The binder, an antibody Fv, covers a patch of helices and connecting loops on a bacterial DUF86 domain-containing protein. The patch is rich in acidic side chains, with a few basic and nonpolar ones among them.

Target: MKRLEKALQILHQSGKIGLKELTGNDVLLSAVERNFQVAIECILDIGNHIIAEKGFESPDDNEDIIRILGDEGVLPPDFAGSIKGMAGFRNILVHGYTKVDYELLYDYLARRLNDLREFAGHISAYLDKEGYK

Starting design: VH: EVQLQESGPSLVKPSQTLSLTCSVTGDSVTSNDWSWIRKFPGNKLEYMGYIYRNGDTQYHPSLKSRISITRDTSKNQYYLQLNSVTTEDTATYYCARSRGRYWGQGTSVTVSS VL: DIVLTQSPATLSVTPGDSVSLSCRASQSIGDHLHWYQQKSHESPRLLIKYADELLSGIPSRFSGSGSGTDFTLSINSVETEDFGMYFCQQKVYGQRTFGGGTKLEIK

This is the structural model for those sequences.
Amino acid sequence: MKRLEKALQILHQSGKIGLKELTGNDVLLSAVERNFQVAIECILDIGNHIIAEKGFESPDDNEDIIRILGDEGVLPPDFAGSIKGMAGFRNILVHGYTKVDYELLYDYLARRLNDLREFAGHISAYLDKEGYK
Amino acid sequence: EVQLQESGPSLVKPSQTLSLTCSVTGDSVTSNDWSWIRKFPGNKLEYMGYIYRNGDTQYHPSLKSRISITRDTSKNQYYLQLNSVTTEDTATYYCARSRGRYWGQGTSVTVSS
Amino acid sequence: DIVLTQSPATLSVTPGDSVSLSCRASQSIGDHLHWYQQKSHESPRLLIKYADELLSGIPSRFSGSGSGTDFTLSINSVETEDFGMYFCQQKVYGQRTFGGGTKLEIK
């Protein structure tokens, strides 16, 4: 959770940056991508931990982690379905953009950041309900 | 390869307990979740319940008062026990690994006097 | 309780026809809907998981769509080996239920 909160804080600050300021700033773009990767890794790690501790169905891949959390009610099924593909997203930002379409990146930043926050909210509510601590 | 095989009686009298065994090869009963499903005459499927790899169980609400699913890690088997059967429990019974990829061949059980 | 309602109950077709089978959930289940095929004297076979993901080894003439409460299994150009029973299944909210099934039979 601590690493996830740090990554979300950095992504939140990046979301306040205008499209022009992102354009042509390779250091800032790399930092945004890195924190996205960290946040997604944290989400998957937390999900894996819950699955193992509760003895839920073992995932075949990272996408299954989110699906199983939806099956078991840790996440609402509608939300779990709406973030389909998030587990595979973490390496897209730089690879597909040699002359980067920063409007696509800004759009991803806004939408994906909201998804990450909602995920964290559902996980926090689940952990409180199950009495962790 | 993962294989599942059901075994048990093909005929059970009303009010008795139906007991079935699923023998698992190619996987461990503690490494996955395992299910019992039945198919009634008329081609209706019912998911009866399952056992999680941590040993917890979850049952269909209509069966909760008379069903038990257990396992034996030393024999690599898991079991169905259905108490107080009636003719309405006549069905083909399947064991399956959760996620639906591996099923036993099924065993036909008739409940009759 | 989540109820899955399949329609039609029986569908009679000639090989080569394209068909669609319906499954409706009594409440939203996102994309957490799975499709099984069961031929005579065989165990059920998972065809599609999570509404639209075709399992490895399943012919590409099978496809799935839908989300929320309305789901469709489509078979483009039915082949003779496709006749049998088709079931939808869900496993959300601590419940695991099957639909009533659709029988696909030769006309």

Structures and binding effects here all come from computer prediction, and none is measured. Numbering runs sequentially along each chain. Binder residues are marked heavy or light, and unmarked residues belong to the target.

At the start, the heavy chain mainly meets the stretch from K54 to D60, while the light chain lies over R67, D71, P77 and D78. Each design is built on and compared with the reference, the best design up to that point.

## Design 1

Heavy R53->A/heavy R99->H/light V92->S: keep or toss, binding-wise?

Result: Keep; predicted binding improves, and this becomes the reference.

Heavy A53 gives up the arginine's hydrogen bonds to F56 and S58 but bonds backbone to backbone with G55. Heavy H99 still leans on E57, without the salt bridges to E57, D60 and D64. Light S92 touches P77 as the valine did. Nearby, heavy N32 gains a bond to the S58 backbone, and light G94 takes over from light Y93 in bonding to the D71 backbone. No single substitution can be credited.

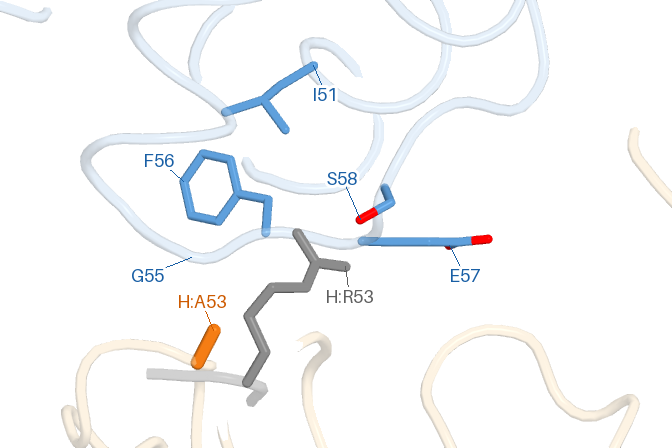
Heavy R53->A near G55, F56, E57 and S58, with the old side chain gray, the new one orange and target residues blue. Here and below, any dashes link polar atoms that lie close in one sampled model; the text counts only contacts that most of the models share.

## Design 2

Should light G94->V be considered a gain-of-binding variant?

Result: No, it is predicted to lose a great deal of binding. The reference stands.

Light G94, in CDR-L3, bonds through its backbone to D71. With valine, the complex cannot be placed reliably. Glycine probably allows a close approach or loop shape that a branched side chain prevents.

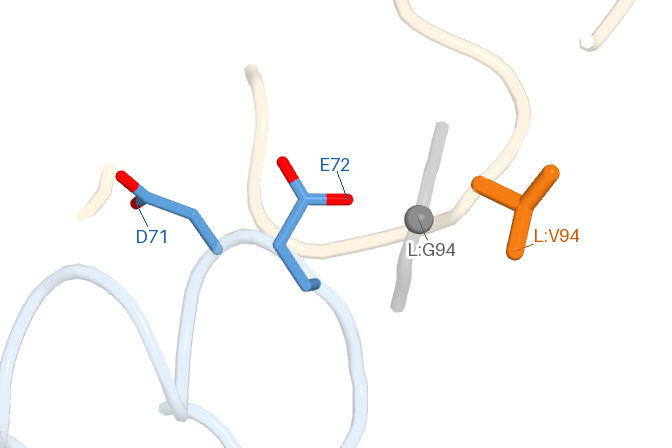
Light G94->V beside D71 and E72, overlaid on the reference pose.

## Design 3

Is heavy D33->P/light S28->G/light I29->L/light Y50->K worth synthesizing for tighter binding?

Result: No, it is expected to bind far worse and is dropped.

No trustworthy pose emerges. The substitutions remove the light S28 hydrogen bond to D78 and the light Y50 ring, which rests against R67 and bonds to D71. Heavy D33 sits near the like-charged E72, and light I29 only grazes the target. Their separate effects are unresolved.

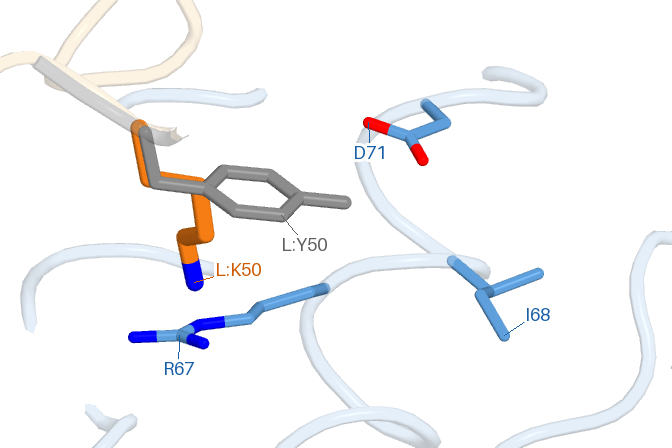
Light Y50->K near R67, I68 and D71, overlaid on the reference pose.

## Design 4

Statement: heavy H99->R would impair recognition of the target. True?

Result: Not true; modelled recognition improves, making this the new reference.

The restored CDR-H3 arginine keeps the contact with E57 and adds salt bridges to E57 and D64, although light K91 loses its own bridge to E57. A long, positive side chain appears to suit this acidic cluster. The gain in Design 1 therefore probably comes from its other substitutions.

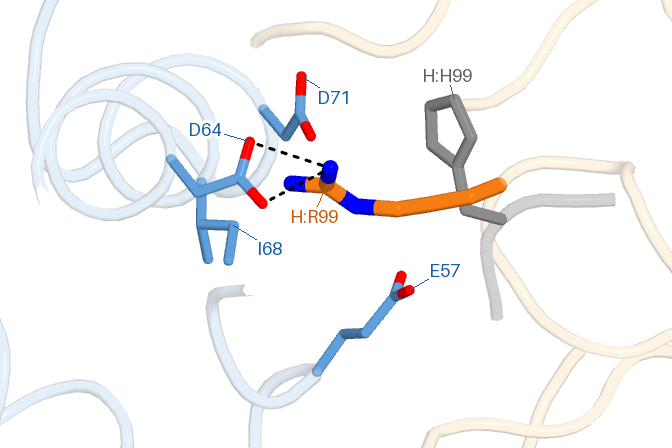
Heavy H99->R with E57, D64, I68 and D71.

## Design 5

Is heavy S98->K a gain, a loss or neutral for binding?

Result: A predicted loss, so the serine stays.

Heavy S98 hydrogen-bonds to E57. Lysine reaches E72 for a salt bridge instead, while heavy Y52 loses its packing against E72 and heavy N54 its packing against K54. The longer side chain seems to unsettle its neighbours more than the new bridge repays.

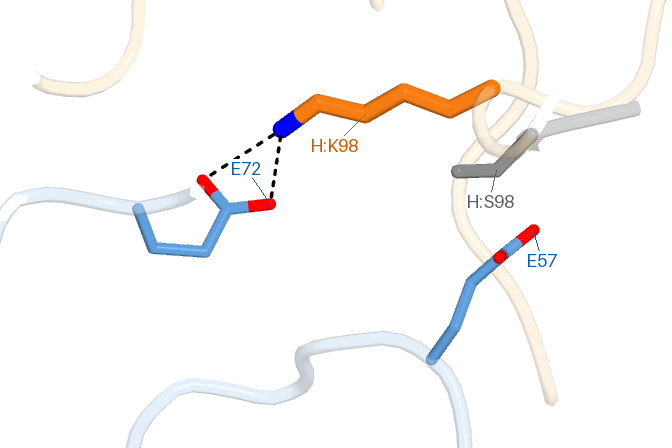
Heavy S98->K with E57 and E72.

## Design 6

Does light S28->R push the binder's affinity up or down?

Result: Neither direction, by the prediction. The reference is unchanged.

In CDR-L1, the serine's hydrogen bond to D78 gives way to a salt bridge and side-chain contact with the same residue. This may be an even trade because water competes for charges at the edge of an interface.

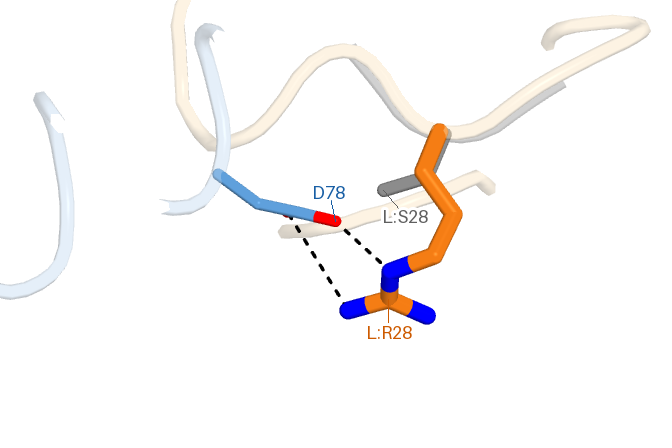
Light S28->R beside D78.

## Design 7

Heavy N32->Y/heavy Y50->M/heavy A53->T/light K91->G: keep or toss?

Result: Toss; computed binding worsens sharply.

The binder shifts position. Heavy T53 lacks the alanine's backbone bond to G55, light G91 loses the lysine's contact with D71, and heavy Y52 leaves F56 and E72. Heavy Y32 only brushes S58 to D60. New contacts, including heavy M50 against E57 and a heavy R97 salt bridge to D60, apparently cannot compensate.

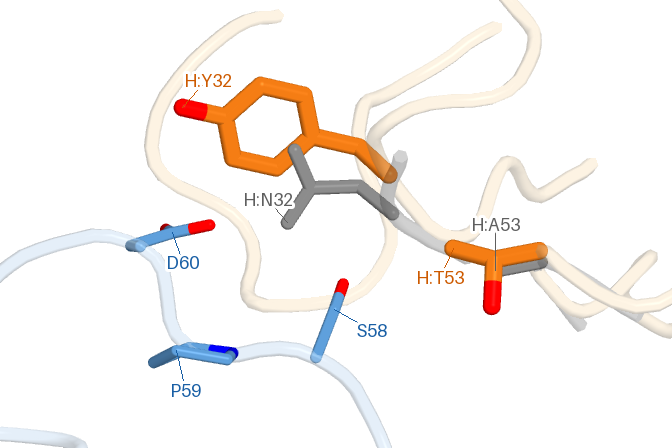
Heavy N32->Y/heavy A53->T near S58, P59 and D60, with the old binder overlaid on the new pose.

## Design 8

Should light Y93->W count as a gain-of-binding variant?

Result: No, the predicted loss is large, and the tyrosine is retained.

Light Y93 lies against P77 and, in the current reference, bonds backbone to backbone with D71. Tryptophan leaves the binding position uncertain. Its larger ring may not fit while the loop stays this close to D71.

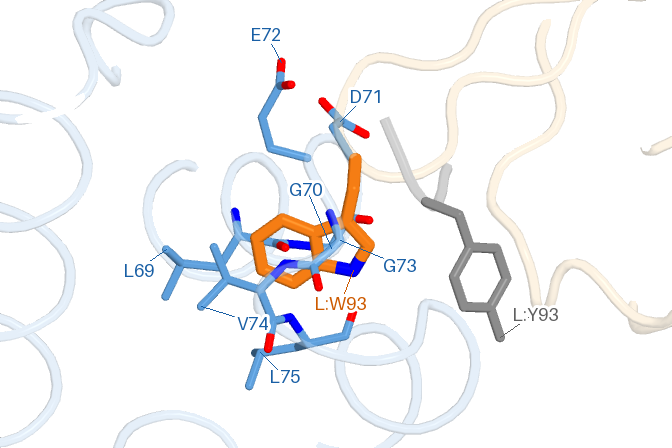
Light Y93->W beside target residues L69 to L75, overlaid on the reference pose.

## Design 9

Is light Y50->G worth making if the goal is tighter binding?

Result: No, it is predicted to bind much worse and is set aside.

Glycine removes both the CDR-L2 ring against R67 and the hydroxyl available to D71, and no dependable pose remains. Aromatic rings pair well with arginine, so this tyrosine plausibly anchors the light chain.

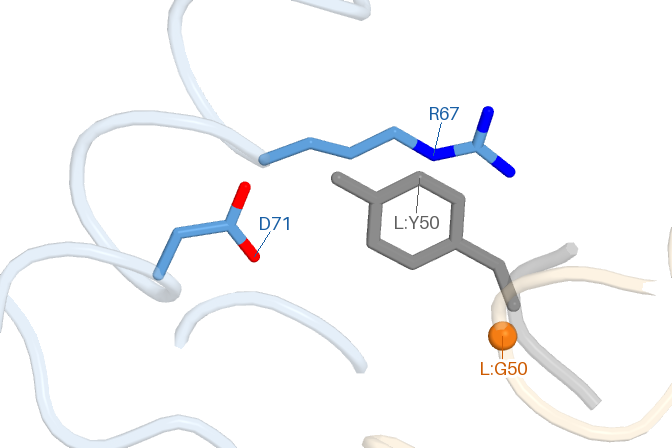
Light Y50->G near R67 and D71, overlaid on the reference pose.

## Design 10

Statement: heavy Y52->R/light K91->L/light Y93->G would impair recognition. True?

Result: True, modelled recognition is severely impaired. The reference holds.

Heavy Y52 nestles against G55 and F56 and bonds to E72, light K91 touches D71, and light Y93 covers P77. With all of them replaced, the complex has no convincing arrangement, and the blame cannot be divided.

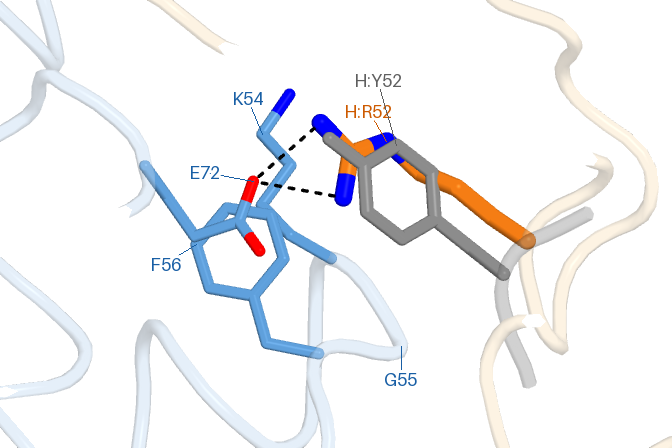
Heavy Y52->R with K54, G55, F56 and E72.

## Design 11

How should light I29->K/light Y50->I/light E53->W be labelled: gain, loss or neutral?

Result: A large computed loss; none is carried forward.

Again the pose is unreliable. R67 loses both the light Y50 ring and its salt-bridge partner, light E53, which may explain the drop. Light I29 has little target contact, but a charge there could disturb its loop.

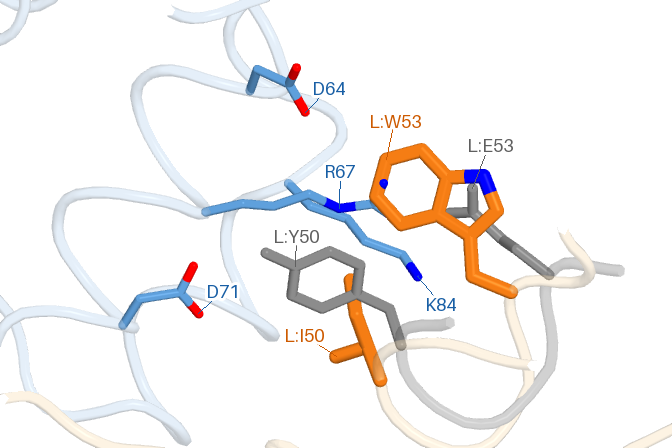
Light E53->W/light Y50->I near D64, R67, D71 and K84, overlaid on the reference pose.

## Design 12

Does heavy D33->P/heavy A53->R/heavy Q58->K/light I29->V move affinity up or down?

Result: Up, as predicted by the model. This is the new reference.

Heavy P33 replaces a negative charge near E57 and E72 with a nonpolar ring that fits against F56 and E57. Heavy R53 keeps the G55 backbone bond and adds a bond to the F56 backbone. Heavy K58 makes no lasting contact, and light V29 merely skims P77. Less repulsion and added contact are plausible causes, though neither is isolated. The proline also appears in Design 3, so it is unlikely to explain that loss alone.

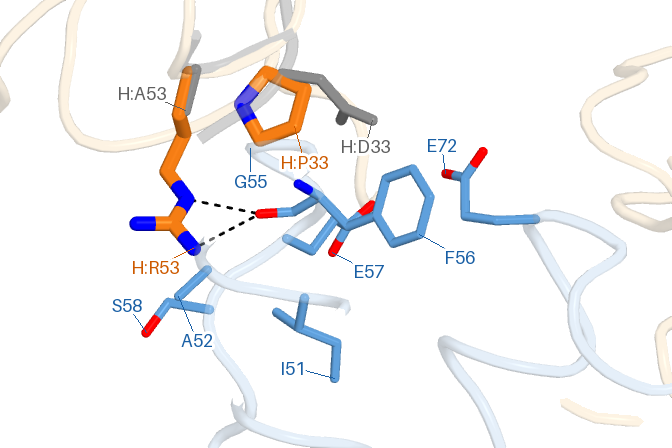
Heavy A53->R/heavy D33->P with G55, F56, E57, S58 and E72.

## Design 13

Light Y50->R: keep or toss?

Result: Toss; predicted binding worsens.

Arginine still lies against R67, but it loses the D71 hydrogen bond and brings positive charge close to R67 and K84. The light E53 bridge to R67 and the heavy S98 bond to E57 also disappear. As with glycine, losing the tyrosine's ring and hydroxyl seems costly, and here repulsion may contribute.

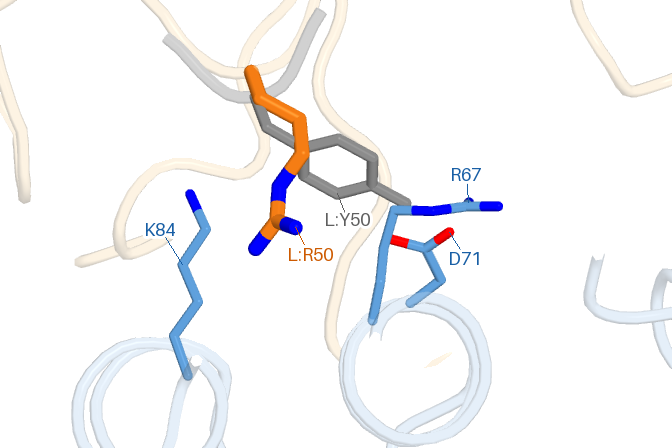
Light Y50->R with R67, D71 and K84.

## Design 14

Is heavy P33->T/heavy N54->T/light V29->I/light Y93->G a gain-of-binding variant?

Result: No, it is expected to lose binding heavily and is discarded.

The pose moves, and none of the new residues holds onto the target. Gone are the heavy P33 contacts with F56 and E57, the heavy N54 bonds to the E53 and K54 backbone, and the light Y93 contacts with D71, P76 and P77. Weakening both chains' footholds together probably displaces the binder.

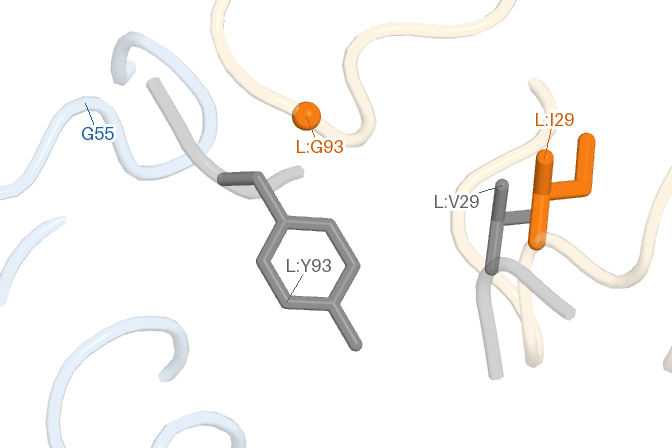
Light Y93->G/light V29->I with G55, the old binder overlaid on the new pose.

## Design 15

Is light H32->P worth synthesizing for tighter binding?

Result: No, its computed binding is worse, so the histidine stays.

Light H32 sits among R67, G70, D71 and P77 and hydrogen-bonds to D71. Proline only just reaches D71, likely leaving this space unfilled, and its side chain cannot form a hydrogen bond.

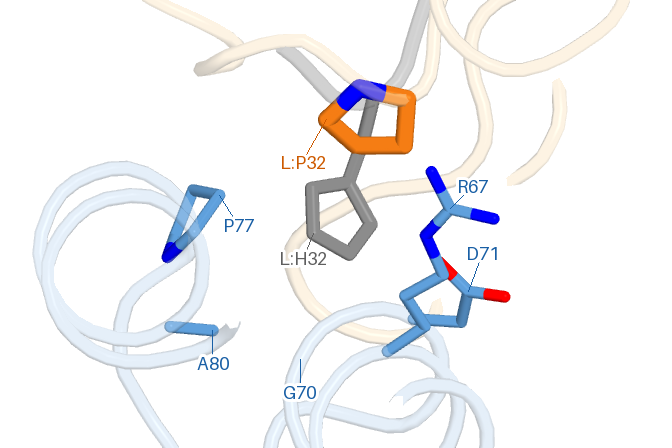
Light H32->P with R67, G70, D71, P77 and A80.

## Design 16

Statement: heavy R53->T/heavy N54->Y/light S92->Q would impair recognition. True?

Result: True, predicted recognition falls steeply, and the reference remains.

Heavy T53 holds G55 but loses the bond to F56. Heavy Y54 trades backbone bonds with E53 and K54 for one with A52, and lies against E53 and G55. Light Q92 still touches P77. These modest changes do not explain the size of the drop.

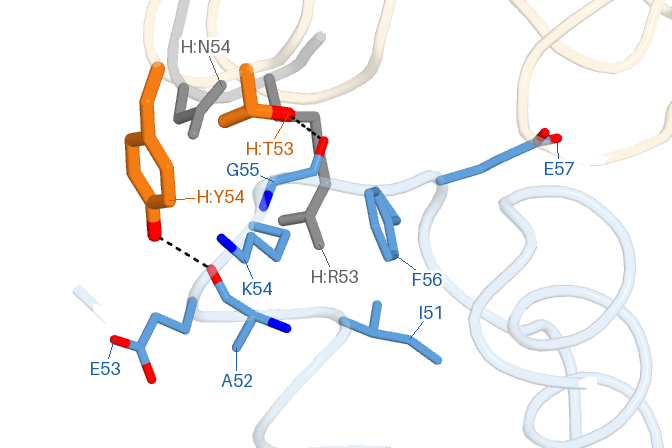
Heavy R53->T/heavy N54->Y along target residues I51 to E57.

## What the target favors

The best overall is Design 12, with a confidently modelled interface and predicted binding far better than the start. Its net substitutions are heavy D33->P/heavy Q58->K/light I29->V/light V92->S.

Final design: VH: EVQLQESGPSLVKPSQTLSLTCSVTGDSVTSNPWSWIRKFPGNKLEYMGYIYRNGDTKYHPSLKSRISITRDTSKNQYYLQLNSVTTEDTATYYCARSRGRYWGQGTSVTVSS VL: DIVLTQSPATLSVTPGDSVSLSCRASQSVGDHLHWYQQKSHESPRLLIKYADELLSGIPSRFSGSGSGTDFTLSINSVETEDFGMYFCQQKSYGQRTFGGGTKLEIK

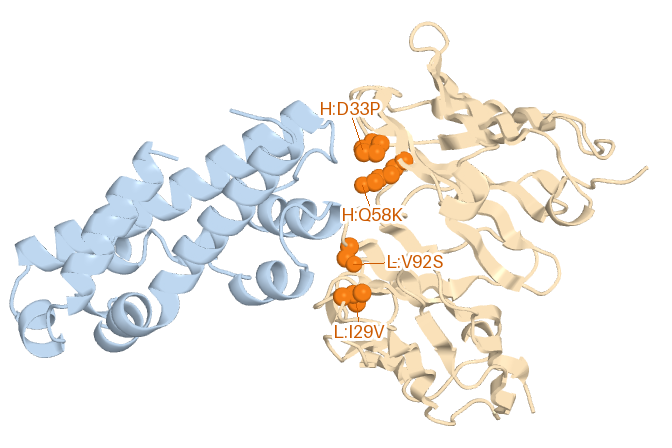
The final complex, with the target pale blue, the binder pale orange and side chains that differ from the start as orange spheres.

On the heavy chain, the predictions favor arginine at 99, facing E57, D60 and D64, and a small serine at 98. The best design also has nonpolar proline at heavy 33, tyrosine at heavy 52 against F56 and E72, and hydrogen bonds to the target backbone from heavy R53 and N54, though these are only varied in combinations.

On the light chain, they favor a close fit around R67, D71 and P77: tyrosine at 50, histidine at 32, tyrosine at 93 and glycine at 94. Light E53 supplies a countercharge to R67, while light 28 accepts serine or arginine.

They argue against adding bulk at light 93 or 94, replacing the rings at light 32 or 50, and adding positive charge simply because the patch is acidic. That charge is predicted to help at heavy 99, change little at light 28, and hurt at heavy 98 and light 50.